Q: The target is the middle domain of a Mur ligase from Monoglobus: MIRINNSLIINAESPNEIKNVIIDDLDIITCGLSLKSSVTASSIDDSGFLYCIQRGFSTCGSDEIILPQEFKIGWDKKAENIYPCLELVTLMLVSGKTPDEISENIYFYN

The starting binder is a nanobody: DVQLQASGGGSVQAGGSLRLSCVASQNLAGAPNEGWYRQVPGSQRERVALILDDDTLLAGSVEGRFTISRDNAKNSIYLQMNNLKPEDSAVYYCRAFFYRSYWGQGTQVTVSS

This is the structural model for those sequences.
Amino acid sequence: MIRINNSLIINAESPNEIKNVIIDDLDIITCGLSLKSSVTASSIDDSGFLYCIQRGFSTCGSDEIILPQEFKIGWDKKAENIYPCLELVTLMLVSGKTPDEISENIYFYN
Amino acid sequence: DVQLQASGGGSVQAGGSLRLSCVASQNLAGAPNEGWYRQVPGSQRERVALILDDDTLLAGSVEGRFTISRDNAKNSIYLQMNNLKPEDSAVYYCRAFFYRSYWGQGTQVTVSS
Repeated sequence: MIRINNSLIINAESPNEIKNVIIDDLDIITCGLSLKSSVTASSIDDSGFLYCIQRGFSTCGSDEIILPQEFKIGWDKKAENIYPCLELVTLMLVSGKTPDEISENIYFYN
Repeated sequence: DVQLQASGGGSVQAGGSLRLSCVASQNLAGAPNEGWYRQVPGSQRERVALILDDDTLLAGSVEGRFTISRDNAKNSIYLQMNNLKPEDSAVYYCRAFFYRSYWGQGTQVTVSS
């Protein structure tokens, strides 16, 4: 799990990670493979996956909100565990990189 | 903005039950990260129960006694508290996360021995 500014990026399959975190005002962004997660992946194959934002979250510190949308991420081969990829793309978004910048410039070697 | 209204607190004897309710002013469908927290004066706020997507997490001290649930049709989350103990006395706060955190104003629970 990753904390950046006021956001907490968490793997929804590892919910126990937050048991010891004081989260009074943290914004939770879940990475998961269900319809309830903040972000998910679809169209997973050997060339990449579709990174999907299912509900909006804050970027660049507070008042910019990225809206639901999807964009392609490439990789050399299908990852055995996609959660680190989801978390890293989410971190880049929260840090202020755009979907286009990420889709065009990020490539995972698995 | 989302506003949360917590209710259902009160005074009860040890071994009793209470059900807390938290009603959101906006639709919480697709925002499945909600929880209940409690605070005793002079202490840090403690997480009691959390819904994280499809999973629930309970504090060890309340496991087997408390249950968190959600009713999306009523935009509400609930905390069912059974077999209450004096150490459960606190102000209970609900929290909902959509794109940021929203907090209820709290409801007092007092458990007499």

Where do they meet?

A: All structures and outcomes here are computed predictions, and real binding may differ. Numbering is sequential along each chain, not by an antibody scheme. CDR1 lies by the target's Arg55, CDR2 covers its Pro15, Ile18, Ile28 and Lys36, and CDR3 follows its Leu26 and Asp27 toward Ile65. Each trial mutates the template, the best design so far.

Q: Trial 1 changes CDR1's proline 32, resting against target Lys36 and Arg55, to asparagine. Would this be preferred over the template?

A: Yes, it is predicted to bind better and becomes the template. Asn32 only grazes target Ile28, Ser38 and Arg55, but binder Asp53 gains a salt bridge to Arg55. Removing proline may let the loop settle differently.

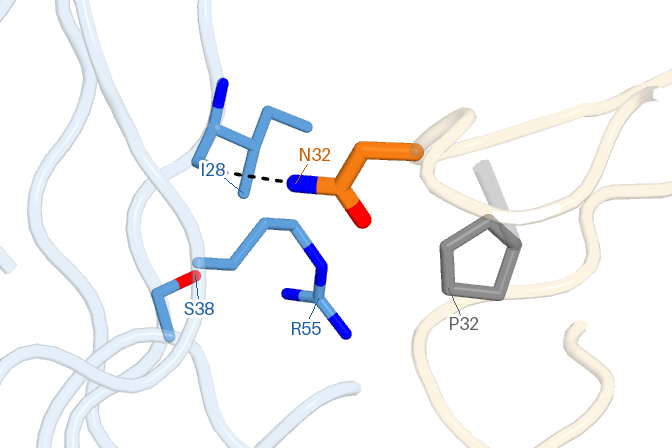
Proline 32 (gray, overlaid on the new pose) to asparagine (orange), with target Ile28, Ser38 and Arg55 (blue). These views use one predicted model apiece and draw its polar contacts as dashes; the text goes by what most predictions agree on, which may be fewer bonds.

Q: Trial 2 changes CDR3's phenylalanine 97, against target Asp27, and serine 101, hydrogen-bonded to target Asp24's backbone, both to aspartate. What is that likely to do to binding?

A: Likely diminish it greatly. No reliable pose emerges, perhaps because this acidic stretch repels the added negative charges.

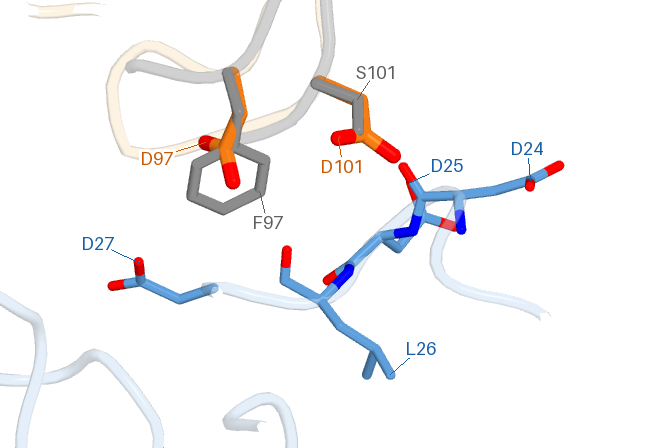
Aspartates 97 and 101, overlaid on the earlier pose, with target Asp24 through Asp27.

Q: Trial 3 changes glycine 30, near target Arg55, to alanine. It also changes leucine 50 to histidine, leucine 52 to phenylalanine and leucine 57 to tyrosine, where CDR2 covers target Ile23, Ile28 and Ile18. Is binding expected to rise or fall?

A: Fall sharply, by prediction, with no dependable pose. Three new rings may crowd CDR2, but no single mutation can be blamed.

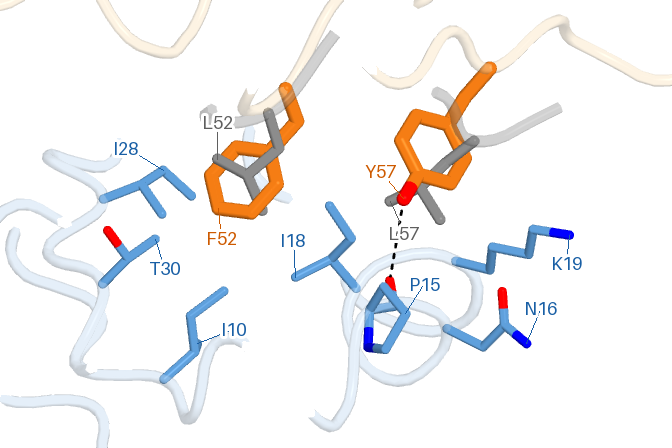
Leucine 52 to phenylalanine and leucine 57 to tyrosine, with target Pro15, Ile18 and Ile28.

Q: Trial 4 changes alanine 29, without steady contact, to aspartate; glycine 30, near target Arg55, to asparagine; leucine 52, on target Ile28 and Thr30, to phenylalanine; and arginine 95, bonded to target Asp24's backbone, to tyrosine. Is this preferred?

A: Yes, modelled binding improves, and all four carry forward. Phe52 packs against target Ile10, Pro15, Ile18 and Ile28, while Tyr95 bonds to Leu26's backbone. Binder Asn32 gains hydrogen bonds to target Ser38, Arg55 and Gly56. Either the packing or the bonds could be responsible.

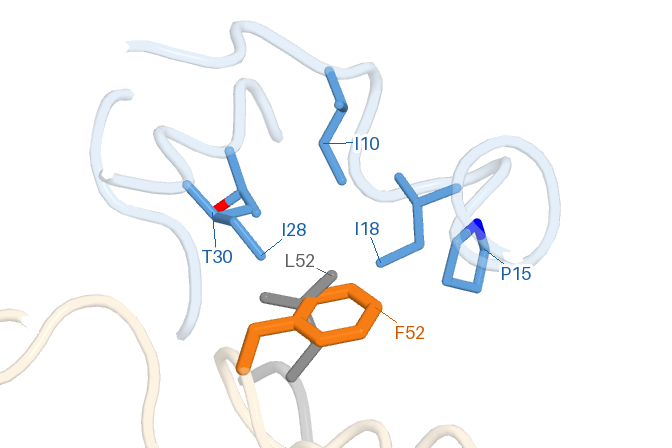
Leucine 52 to phenylalanine, with target Ile10, Pro15, Ile18 and Ile28.

Q: Trial 5 changes tyrosine 95 to arginine, phenylalanine 97 to glutamine and tyrosine 99 to alanine. These CDR3 rings contact target Leu26, Asp27, and Ser58 with Ile65, respectively. What is the likely effect?

A: Binding is predicted to improve, making this the template. Arg95 forms a salt bridge with target Asp27, Gln97 bonds to target Ile28's backbone, and Ala99 pairs backbone to backbone with target Ser58. Polar groups plausibly suit this charged surface and its exposed backbone better than rings do.

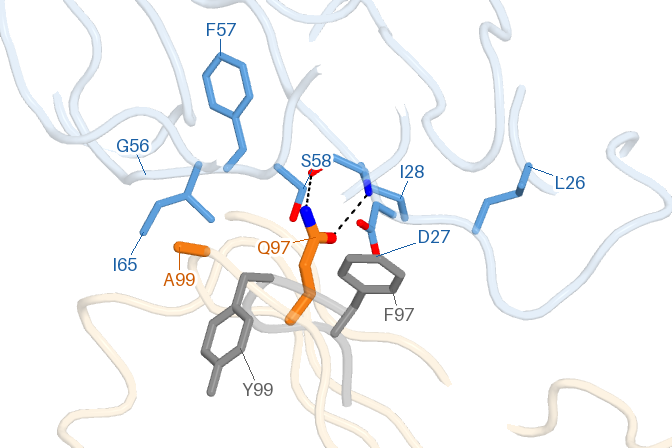
Tyrosine 99 to alanine and phenylalanine 97 to glutamine, with target Asp27, Ile28, Ser58 and Ile65.

Q: Trial 6 changes asparagine 30 to aspartate, aspartate 54 to glutamate, leucine 57 to isoleucine and alanine 99 to proline. Their target partners include Arg55, Lys36, Ile18 and Ser58, respectively. Would that be expected to raise or lower binding?

A: Lower it greatly, most likely. Position 54 loses its salt bridge to target Lys36, and position 99 its bonds to target Ser58. Proline has no backbone NH to donate, which may contribute.

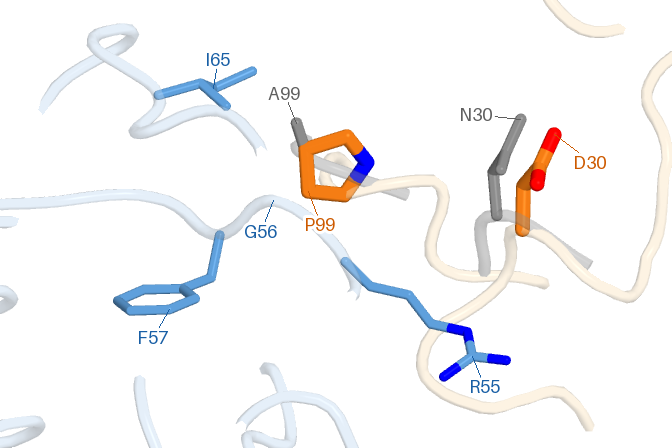
Alanine 99 to proline and asparagine 30 to aspartate, with target Arg55, Gly56, Phe57 and Ile65.

Q: Trial 7 changes phenylalanine 52, on target Ile10, Pro15 and Ile18, to valine, and leucine 58, without steady contact, to tyrosine. Would it beat the template?

A: Yes, it is expected to bind better, and both mutations stay. Val52 brushes target Ile18, Ile28 and Thr30, and Tyr58 brushes Lys19. The smaller valine may let neighbors settle, since binder Leu50 now reaches target Ile18 and Asp53 bonds to target Ser37.

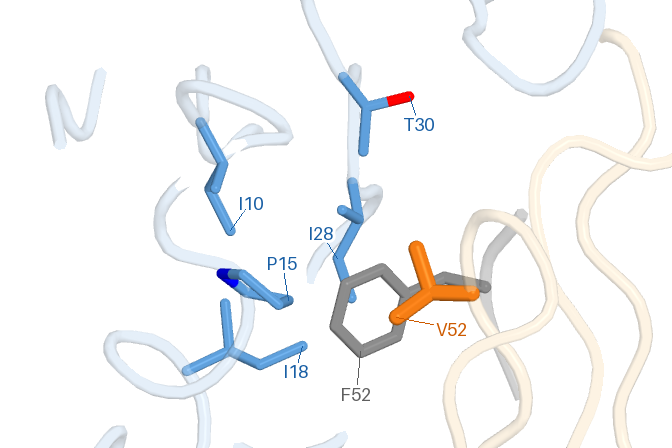
Phenylalanine 52 to valine, with target Ile10, Pro15, Ile18 and Ile28.

Q: Trial 8 changes aspartate 53, hydrogen-bonded to target Thr30 and Ser37, to phenylalanine, and serine 101, bonded to target Asp27, to lysine. What happens to binding?

A: It is predicted to weaken. Lys101 makes a salt bridge with Asp27, and Phe53 lies against target Ala12, Glu13, Lys36 and Ser37. Losing aspartate's hydrogen bonds may outweigh those contacts.

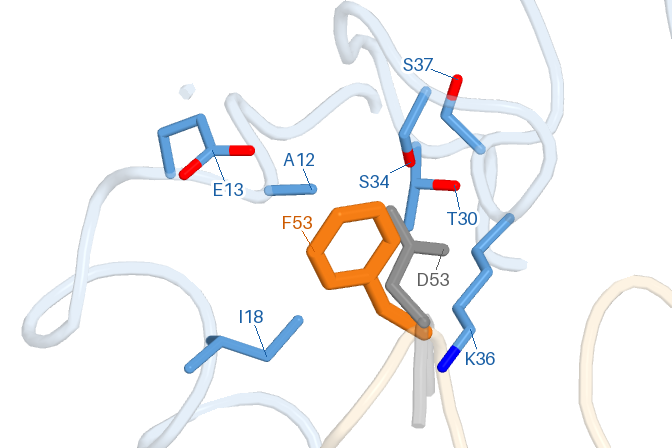
Aspartate 53 to phenylalanine, with target Ala12, Thr30, Lys36 and Ser37.

Q: Trial 9 changes phenylalanine 98, which grazes target Gly56, to tyrosine. Does predicted binding go up or down?

A: Neither; predicted binding is about unchanged, and the template stays. Tyr98 makes the same slight contact, so its hydroxyl apparently finds no partner.

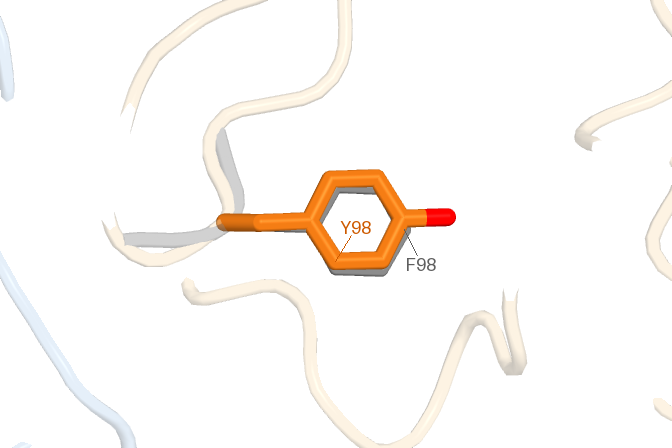
Phenylalanine 98 to tyrosine, with no target residue close enough to draw.

Q: Trial 10 changes leucine 50, on target Ile18, to methionine; phenylalanine 98, near target Gly56, to leucine; and arginine 100, contacting target Ser62 and Ile65, to proline. Is that preferred?

A: No, the template is predicted to bind far better. Met50 shifts to target Ile28, Leu98 has no steady contact, and Pro100 loses the hydrogen bond to Ser62's backbone. Proline may also strain CDR3.

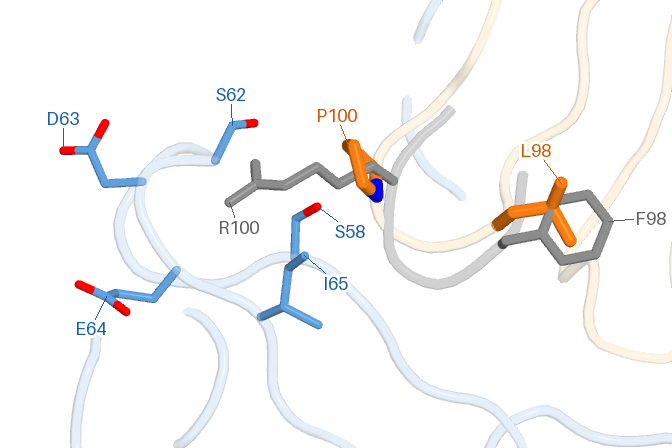
Arginine 100 to proline and phenylalanine 98 to leucine, with target Ser58, Ser62 and Ile65.

Q: Trial 11 changes leucine 57, on target Asn16, Ile18 and Lys19, to isoleucine, and serine 101, bonded to target Asp27, to glycine. What is that likely to do?

A: It is expected to diminish binding. Ile57 misses Asn16, and glycine has no hydroxyl to offer Asp27. Either loss could matter.

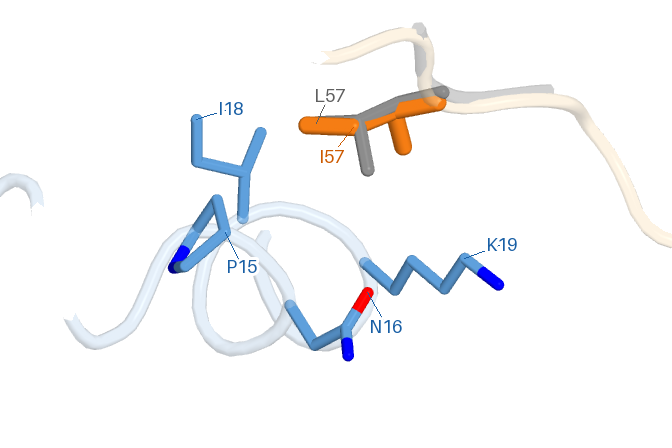
Leucine 57 to isoleucine, with target Pro15, Asn16, Ile18 and Lys19.

Q: Trial 12 changes aspartate 55, grazing target Pro15, to glycine; leucine 57, on the target's helix, to isoleucine; and alanine 99, paired with target Ser58, to proline. Is binding predicted to rise or fall?

A: Fall steeply, most likely. Gly55 has no steady contact, and Ile57 trades target Asn16 for Pro15. Pro99 touches target Gly56, Phe57 and Ile65 but again loses the pairing, suggesting that packing cannot replace it.

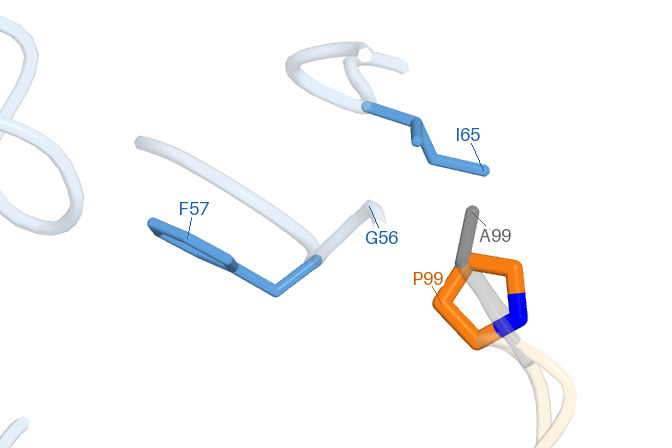
Alanine 99 to proline, with target Gly56, Phe57 and Ile65.

Q: Trial 13 changes aspartate 53 to asparagine, aspartate 55 to serine, leucine 57 to valine and glutamine 97 to proline. Their target partners include Thr30, Pro15, Ile18 and Ile28, respectively. Would this be favored?

A: No, computed binding is far worse. With no trustworthy pose, contacts cannot show which mutation is responsible.

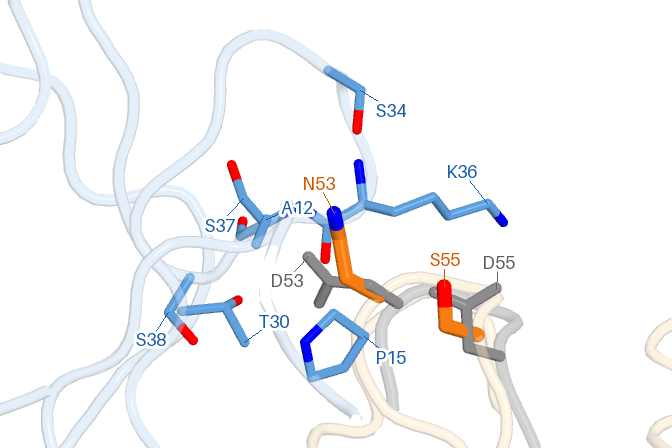
Aspartate 53 to asparagine and aspartate 55 to serine, with target Pro15, Thr30 and Ser37.

Q: Trial 14 changes alanine 31, whose backbone bonds to target Arg55, to glutamine. What is the likely effect?

A: Much weaker predicted binding. Gln31 only skims Arg55, and CDR1's bonds rearrange, with Asp29 losing Arg55 and Asn32 losing target Gly56 while others form. The loop may need a small residue here.

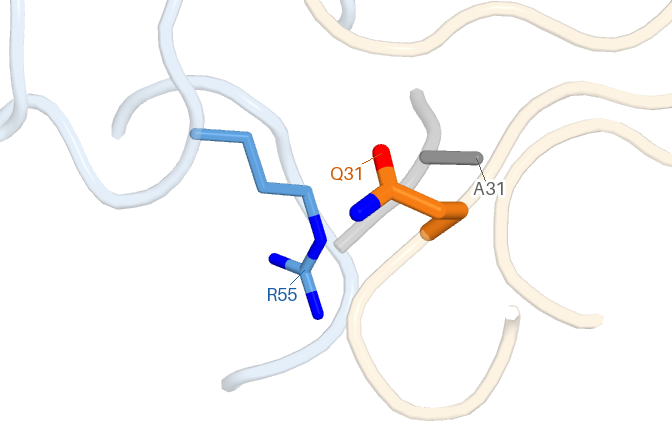
Alanine 31 to glutamine, with target Arg55.

Q: Trial 15 changes glutamine 97, against target Asp27 and bonded to Ile28's backbone, to tryptophan. Is that predicted to raise or lower binding?

A: Lower it greatly, by prediction. Trp97 bonds to Asp27 but loses Ile28, while binder Arg95 and Ser101 each lose a hydrogen bond. The bulky ring probably disrupts this polar network.

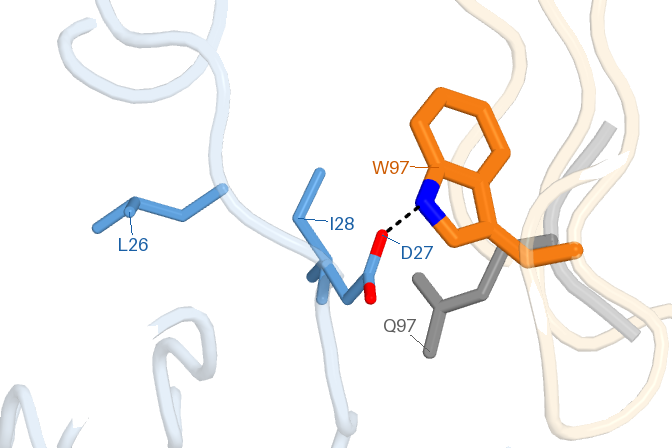
Glutamine 97 to tryptophan, with target Leu26, Asp27 and Ile28.

Q: Trial 16 changes aspartate 29, whose backbone bonds to target Arg55, to methionine. Is that preferred?

A: No, the template is expected to bind better. The backbone bond survives, so local contacts do not explain this, though a negative charge near Arg55 may help.

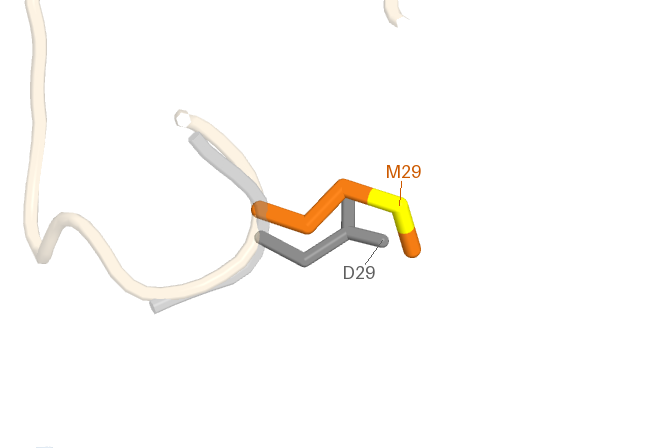
Aspartate 29 to methionine, with no target residue close enough to draw.

Q: Which design comes out best?

A: The one from trial 7, predicted to bind far better than the start. It carries the new residues Asp29, Asn30, Asn32, Val52, Tyr58, Gln97 and Ala99: DVQLQASGGGSVQAGGSLRLSCVASQNLDNANNEGWYRQVPGSQRERVALIVDDDTLYAGSVEGRFTISRDNAKNSIYLQMNNLKPEDSAVYYCRAQFARSYWGQGTQVTVSS

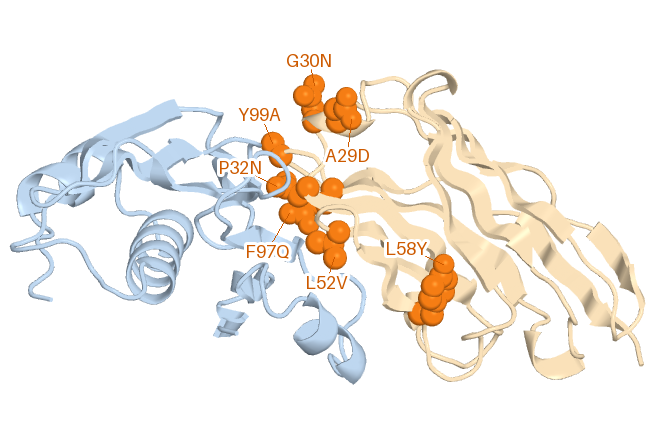
The final complex, with the target pale blue, the binder pale orange and side chains that differ from the start as orange spheres.

Q: What does this target want from a binder?

A: The predictions favor a polar CDR3, with Arg95 and Ser101 meeting target Asp27, Gln97 and Arg100 bonding to target backbone, and a small Ala99 pairing with target Ser58. In CDR2, they favor aliphatic Leu50 and Leu57 against target Ile18, with Asp53 bonding to target Thr30 and Ser37. Around target Arg55, they favor acidic Asp29, small Ala31 and polar Asn32.

They disfavor bulk at binder positions 31 and 97. They also argue against prolines in CDR3 and acids facing target Asp24 through Asp27, although that evidence comes only from combined mutations.